Designing a nanobody against GrpE

This site on GrpE, a protein from Actinomycetes, poses a mixed chemical problem. A binder has to fit a helical surface, meet the hydrogen-bonding groups of a strand, and accommodate loops where acidic side chains lie among arginines and a phenylalanine.

Target sequence: MNKERLEITEPALRRLLEERTADLQRVKAEYDNYRKQVRRDRMAVREIAVANVLRALLPVLDAVDRMCVHEPITPGPNDVTDALHTQLGALGLQSFGEKGDAFDPAFHDAVAHHVSSDADRLTCSQVLRLGYRVGDHLLRPAHVEVTGPPRPDGNPRPGLGTGS

Starting nanobody sequence: QVQLVESGGGLVQPGGSLRLSCAASGRGFAIIELNWVRQPPGKGLEWVSGIGYNSAETVYADSVEGRFTIIRDNDKKMVYLQMTSLKTEDTAVYYCAKDTGGRRKRPEYFRSEGQGTQVTVSS

Computed backbone of the complex, before any changes:
Amino acid sequence: MNKERLEITEPALRRLLEERTADLQRVKAEYDNYRKQVRRDRMAVREIAVANVLRALLPVLDAVDRMCVHEPITPGPNDVTDALHTQLGALGLQSFGEKGDAFDPAFHDAVAHHVSSDADRLTCSQVLRLGYRVGDHLLRPAHVEVTGPPRPDGNPRPGLGTGS
Amino acid sequence: QVQLVESGGGLVQPGGSLRLSCAASGRGFAIIELNWVRQPPGKGLEWVSGIGYNSAETVYADSVEGRFTIIRDNDKKMVYLQMTSLKTEDTAVYYCAKDTGGRRKRPEYFRSEGQGTQVTVSS
Repeated sequence: MNKERLEITEPALRRLLEERTADLQRVKAEYDNYRKQVRRDRMAVREIAVANVLRALLPVLDAVDRMCVHEPITPGPNDVTDALHTQLGALGLQSFGEKGDAFDPAFHDAVAHHVSSDADRLTCSQVLRLGYRVGDHLLRPAHVEVTGPPRPDGNPRPGLGTGS
Repeated sequence: QVQLVESGGGLVQPGGSLRLSCAASGRGFAIIELNWVRQPPGKGLEWVSGIGYNSAETVYADSVEGRFTIIRDNDKKMVYLQMTSLKTEDTAVYYCAKDTGGRRKRPEYFRSEGQGTQVTVSS
């Protein structure tokens, strides 16, 4: 029976132990880094899920906005609206796109463009629909009409695009 | 929808402290990011600080970081600007303003919401 025998001296055993210890430390460090990445990825998924749920609620917020335009403010509906806003705000929901806001194409969709010689910059002159974001996630842009100074060609254009 | 009124300005010596107040009324306070902007004499608007509904979401201009603290009290619908270590270059009319939705707080996109409150820092 011809077996491969390794004559292991105490120094050779010490070197082998040191090598296996370093390997274990390296594998542990790799595992710890992997765990950190998995945790980070799970947090990102949760943020997207919250954003998706909030995006689905935007029609409810639009209905609340329409209610406030067409009805006198009363304590009952006002209390419900305030409670809703409080809870959504605590989740990080923020609204934007009010009359008088400076136009920002990253957050506002201009559906009409008006010209005024008194304007010094593009501003939201009418708000058709509020925009919303949660943290860094844009849920939807605001729909606005904008007013600004005369353009180089001197003529205002009709509304933007063929859609809404 | 949210109406904003500023108060609490005054005359103070360099190194002094002052707290500005912004009272909000109307609907939607809890879902609006609020900001302080200022207009120094003879200059345009300069963004100072912003805060979301979650108080941990505070941001400051480099010129005021470490000296100014923005605070939000959602129960009272109030936002405050606690100013310390005031300098003569902090002299301005201070305005409370709603965010336009942009990530960077650029003063050219803000409009004054009210009359503002005057802060004067002079020796």

All structures and outcomes here come from computation, not from laboratory measurement. Numbering runs sequentially along each chain and follows no antibody scheme. Target residues are always identified as such, and all others belong to the nanobody.

At the start, R27, A30 and Y53 lie against the helical surface, while I31 pairs backbone to backbone with target S95. E33 and D99 form salt bridges with target R133, and K98 forms one with target E98. Each trial is compared with the baseline, the best design up to that point.

Trial 1. What do A30G and E33R do together? Prediction: The pair is about neutral, and the baseline stays. Without its methyl group, residue 30 only grazes target H85. R33 gives up the salt bridge to target R133 and rests on target Q94, while Y53 gains contact with target T86. The gains and losses may offset each other.

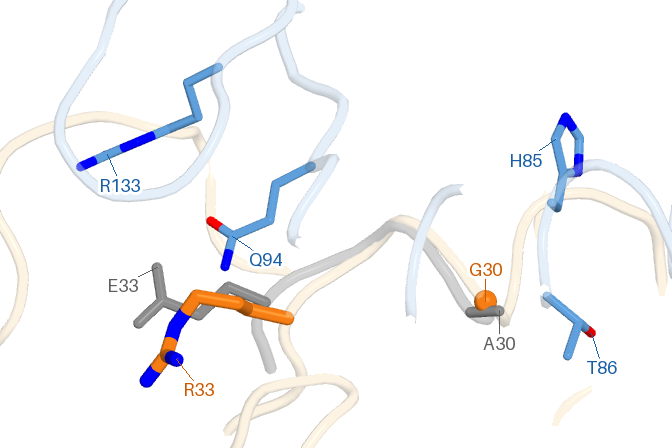
A30G and E33R near target H85, T86, Q94 and R133, with old side chains in gray, new ones in orange and target residues in blue. Here and below, any dashes link polar atoms that lie close in one sampled model; some don't hold up in repeat predictions, and the text doesn't count them.

Trial 2. How does the design fare with T58A and T100S? Prediction: It ranks higher and becomes the baseline. Residue 58 has no lasting target contact in either form. Like threonine, S100 lies against target D101 and hydrogen-bonds through its backbone to target H108. The G101 backbone gains a hydrogen bond to target R133, although R103 also comes near that like charge. The smaller serine may let the loop settle, but neither mutation is tested alone.

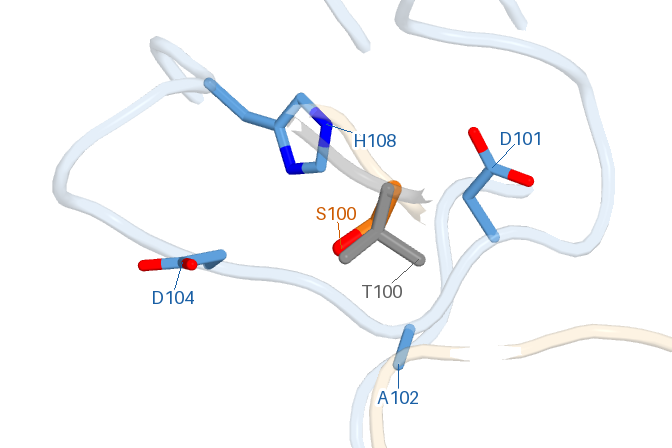
T100S with target D101, A102, D104 and H108.

Trial 3. What follows from I32T, E33R and S55P? Prediction: The combination is beneficial, and all three are carried forward. Residues 32 and 33 lose their backbone hydrogen bonds to target Q94, and residue 33 loses its salt bridge to target R133. T32 just brushes target S95, R33 leans on target Q94, and residue 55 still makes no stable contact. These contacts do not explain the gain.

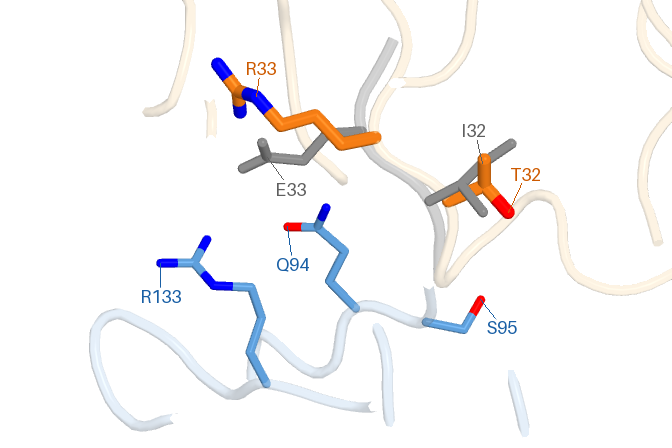
I32T and E33R beside target Q94, S95 and R133.

Trial 4. Where do P107A and F110Y place the design? Prediction: It is a better predicted binder and becomes the baseline. Neither position engages the target steadily beforehand. A107 still does not, but the Y110 backbone now hydrogen-bonds to target R121. R103 also settles against target R133, and R111 bonds to the backbone of target G100. Since the new contacts do not involve the tyrosine hydroxyl, a change in loop shape is a plausible cause.

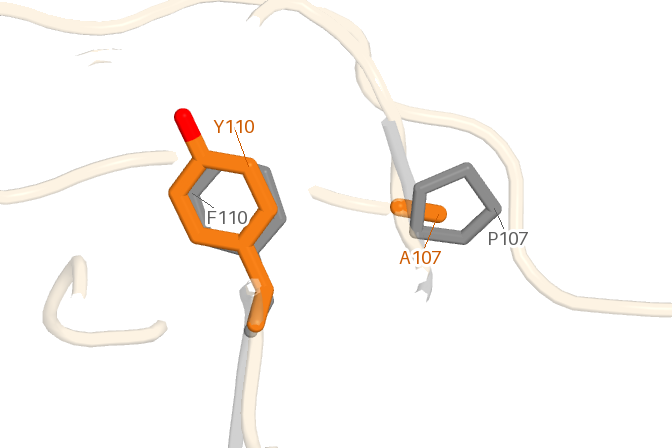
P107A and F110Y, with no target residue near enough to draw.

Trial 5. What is the effect of Y53T, K98I and G101W? Prediction: The design ranks far lower, and the baseline stays. T53 trades the ring's contact with target A90 for hydrogen bonds to the backbone of target G89 and L93. Uncharged I98 cannot keep the salt bridge to target E98. W101 lies against target F107, R133 and L138, but the backbone bonds from residue 101 to target R133 and from S100 to target H108 disappear. The added bulk seems a poor substitute for these polar contacts.

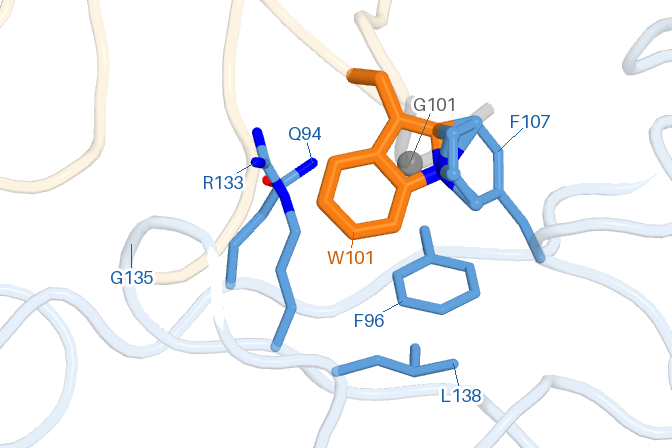
G101W among target F96, F107, R133 and L138.

Trial 6. How do G102A and R104L compare with the baseline? Prediction: They are deleterious and are not kept. A102 sits more closely against target F107 than glycine does, but L104 loses the salt bridge to target D104. Hydrogen bonds from E108 to target R121 and from R111 to target G100 also go. Removing a positive charge beside this acidic loop may be part of the cost.

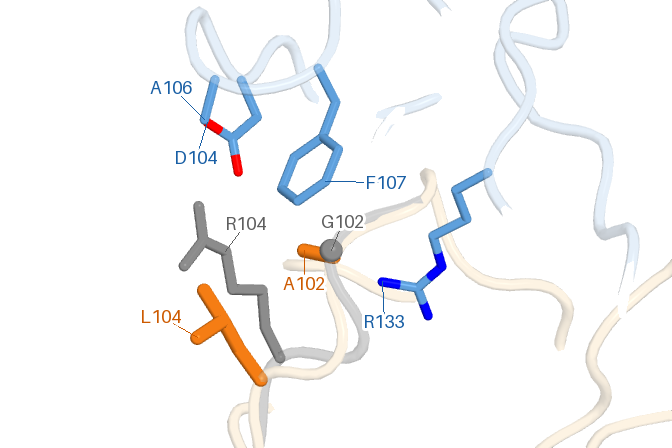
G102A and R104L with target D104, A106, F107 and R133.

Trial 7. What happens with I31H and G102L? Prediction: The variant is a far poorer predicted binder and is dropped. It cannot be placed reliably on the target, so its contacts are unknown. In the baseline, I31 nestles among target H85, L88, L93 and S95, while G102 only skims target F107 and R133. Polar histidine may suit the target's leucines badly, or L102 may distort its own loop.

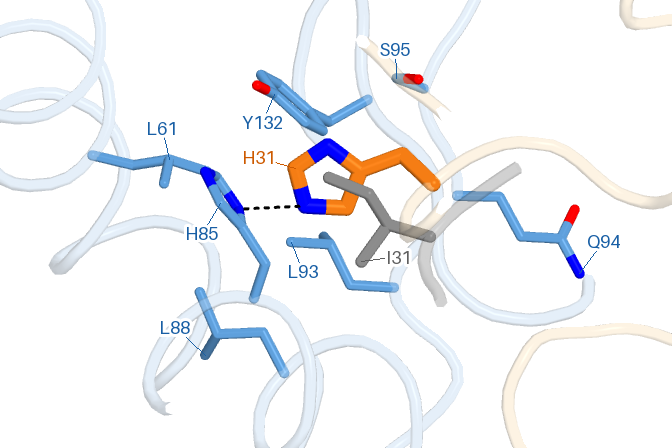
I31H among target H85, L88, L93 and S95.

Trial 8. What comes of R103W and Y109W? Prediction: The design ranks lower, leaving the baseline in place. W103 rests on target F107 and R133, but lacks arginine's salt bridge to target D136 and hydrogen bond to the backbone of target G135. W109 contacts target D104 as tyrosine does. Elsewhere, R33 approaches the like charge of target R133, and D99 loses its hydrogen bond to target Q94. The polar contacts of R103 may outweigh its repulsion from target R133.

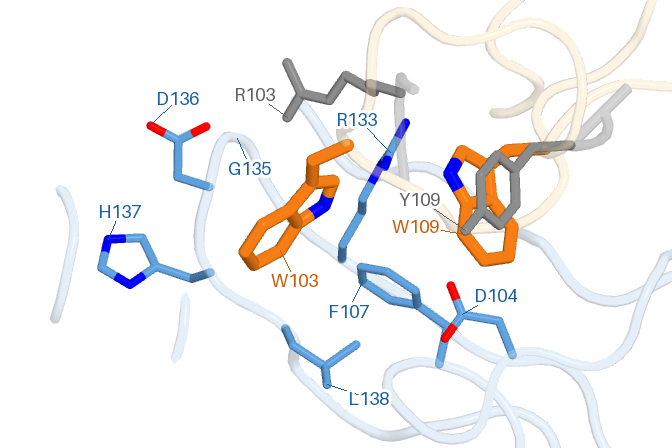
R103W and Y109W near target D104, F107, R133 and D136.

Trial 9. How does the design respond to R33N and G102V? Prediction: The pair is strongly deleterious and is discarded. N33 adds a hydrogen bond to the existing contact with target Q94, and V102 presses against target D104 and F107. However, R104 and Y109 both lose hold of target D104, and E108 loses its bond to target R121. A branched side chain in place of glycine may displace the rest of the loop.

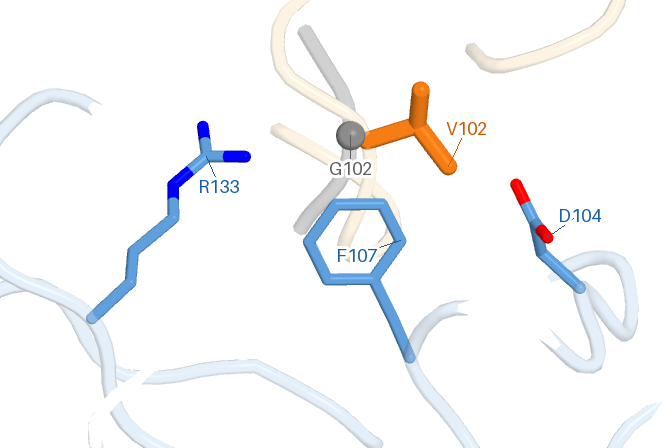
G102V beside target D104, F107 and R133.

Trial 10. What do A30H and D99N change? Prediction: They give a poorer predicted binder, so the baseline stands. H30 keeps the contact with target H85 and adds a hydrogen bond to target T86. N99 loses aspartate's hydrogen bond to target Q94 and only grazes target F96 and D101, while R103 no longer lies against target R133. The gain on the helix apparently fails to cover these losses.

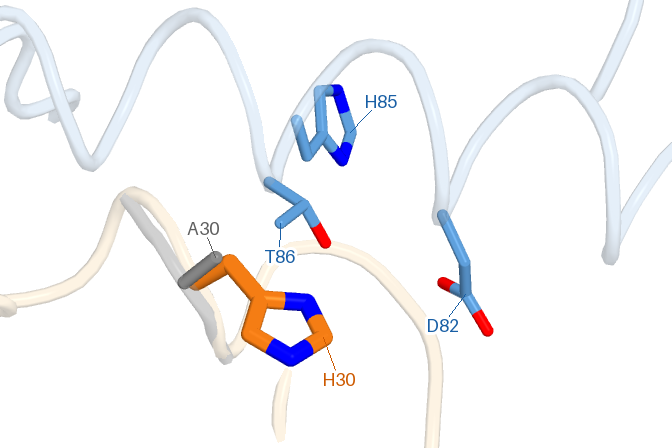
A30H with target D82, H85 and T86.

Trial 11. Where does a design with T32R, R33L and Y53R rank? Prediction: It ranks far lower and is set aside. R32 reaches beyond threonine to bond with the backbone of target S95 and form a salt bridge with target E98. L33 and R53 keep their predecessors' packing partners. Meanwhile, R111 loses its salt bridge to target E98, I31 its contact with target L88, and D99 its bond to target Q94. R32 may be competing with R111 for the same acid.

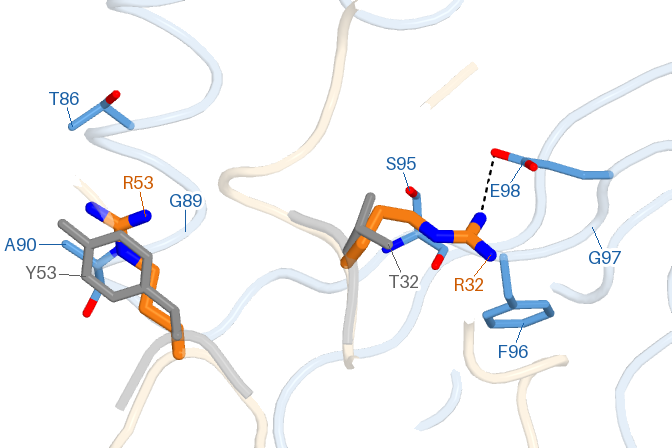
T32R and Y53R near target G89, A90, S95 and E98.

Trial 12. What results from A30G and Y109G? Prediction: The mutations are deleterious together and are not adopted. The packing of A30 on target H85 and of Y109 on target D104 gives way to glancing contacts. R27 gains a hydrogen bond to target N78, but D99 loses its bond to target Q94 and R104 its bridge to target D104. The glycines remove contact surface and may also loosen the loops.

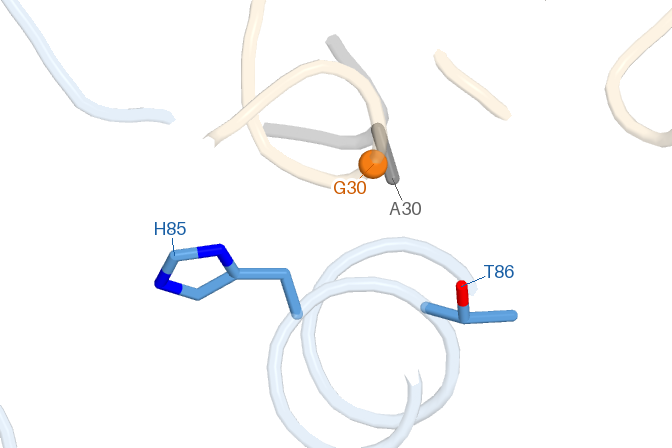
A30G beside target H85 and T86.

Trial 13. How do R27F, Y53W and G101W fare? Prediction: The variant ranks far below the baseline, which stays. No dependable arrangement of the complex emerges. In the baseline, R27 touches target C68, Y53 covers target G89 and A90, and the G101 backbone bonds to target R133. G101W also appears in trial 5, which suggests that bulk is unwelcome there, though neither trial isolates it.

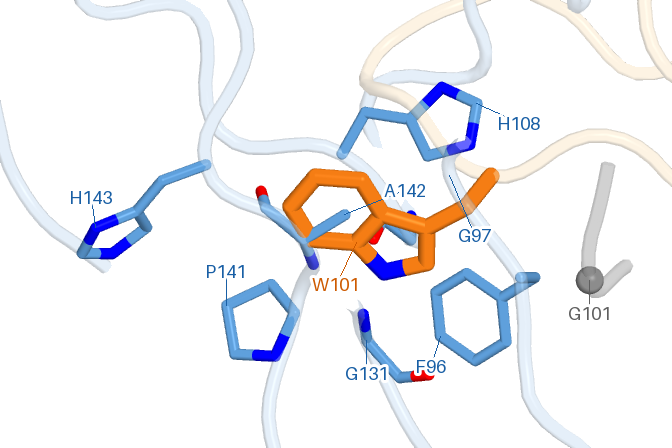
G101W laid onto the baseline's pose, with target F96, F107, H108 and P141.

Trial 14. What is the outcome of I31Y and S100K? Prediction: The pair is strongly deleterious and is left behind. The variant's position on the target is too uncertain to assign contacts. Tyrosine may be too large for the space I31 fills beside target L88 and L93. Lysine could in principle pair with target D101, but its length may disturb the backbone bond that S100 makes to target H108.

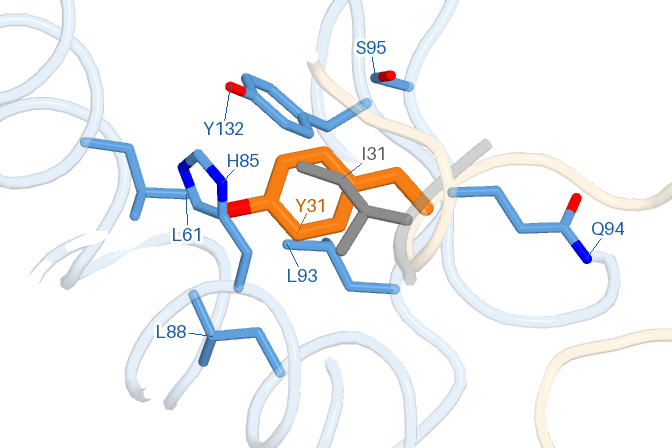
I31Y among target H85, L88, L93 and S95.

Trial 15. What do R27V, I31Q and S100W bring? Prediction: This is a far poorer predicted binder, and the baseline is unchanged. Again there is no trustworthy model of the complex. Glutamine would put an amide beside target L88 and L93, tryptophan might crowd target D101, and valine might fall short of target C68. Together with trials 7 and 14, this points to I31 as important, although other mutations accompany each replacement.

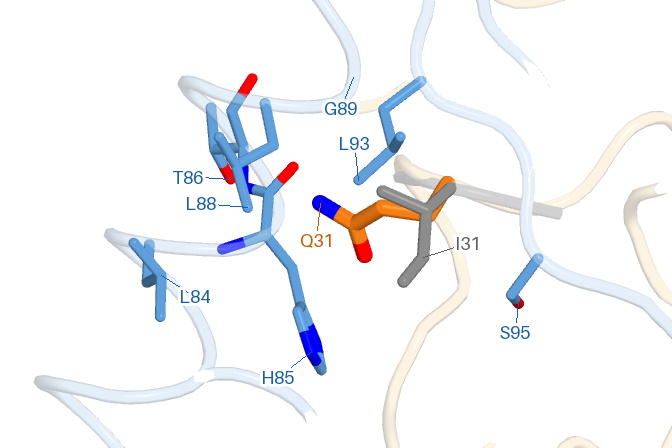
I31Q laid onto the baseline's pose, with target H85, L88, L93 and S95.

Trial 16. How do Y53M and K98Y affect the ranking? Prediction: The design ranks far lower and is not retained. M53 reaches target G89 but no longer target A90. Y98 still touches target E98 but cannot form lysine's salt bridge. R111 loses its bridges to target E98 and D101, and E108 its bond to target R121, although D99 gains a bridge to target R133. As in trial 5, lost charge pairing with the acidic loop is a likely contributor.

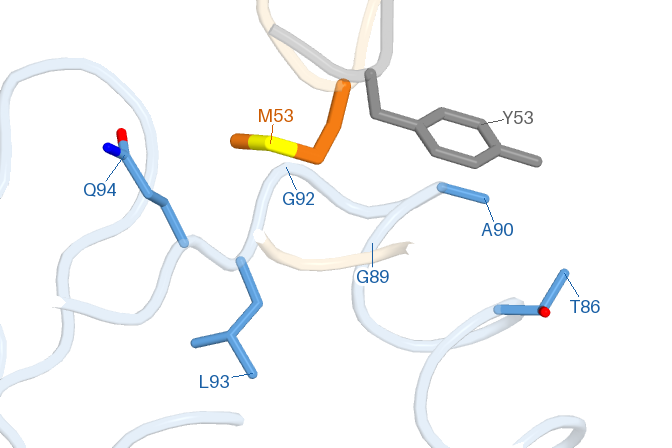
Y53M near target G89, A90, L93 and Q94.

Trial 17. What happens with G28S and Y53T? Prediction: The variant ranks lower, and the baseline holds. Residue 28 hardly meets the target in either form. T53 replaces the ring's packing on target G89 and A90 with hydrogen bonds to the backbone of target G89 and L93, and R111 loses its bridge to target E98. A flat tyrosine ring may cover these small helix residues better. The drop is milder than in trial 5, suggesting that K98I, G101W or both add to the loss there.

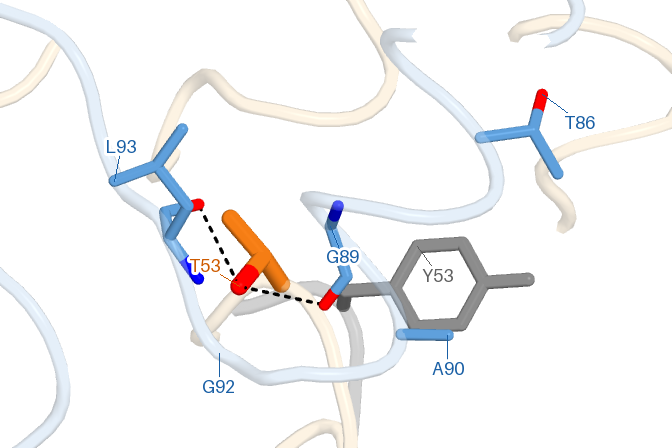
Y53T with target T86, G89, A90 and L93.

The best design overall comes from trial 4. It carries I32T, E33R, S55P, T58A, T100S, P107A and F110Y, ranks far higher than the start, and has a confidently predicted interface.

Final nanobody sequence: QVQLVESGGGLVQPGGSLRLSCAASGRGFAITRLNWVRQPPGKGLEWVSGIGYNPAEAVYADSVEGRFTIIRDNDKKMVYLQMTSLKTEDTAVYYCAKDSGGRRKRAEYYRSEGQGTQVTVSS

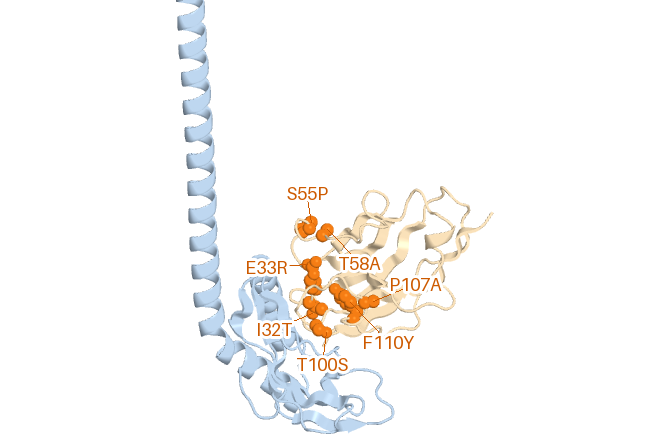
The whole final complex, with the target in pale blue, the nanobody in pale orange and side chains that differ from the start as orange spheres.

On the helix and strand, the predictions favor a close, largely nonpolar fit. This means isoleucine at 31 beside target L88 and L93, with its backbone paired to target S95, alanine at 30 against target H85, and tyrosine at 53 over target G89 and A90. D99 adds a hydrogen bond to target Q94.

At the acidic loops, they favor positive side chains: K98 for target E98, R111 for target E98 and D101, R104 for target D104, and R103 for target D136. They also favor the small residues S100, G101 and G102, which appear to let the nanobody's backbone reach target H108 and R133. Further along that loop, Y109 rests on target D104, and the backbones of E108 and Y110 bond to target R121.

Because the mutations come in groups, these preferences remain inferences. The predictions argue against polar or aromatic replacements at 31, bulk at 100 to 102, replacing Y53, and removing the positive charges that face the target's acids. They also caution against adding a contact at the expense of an existing salt bridge or hydrogen bond without checking the whole interface, since many designs that gain a contact still rank lower.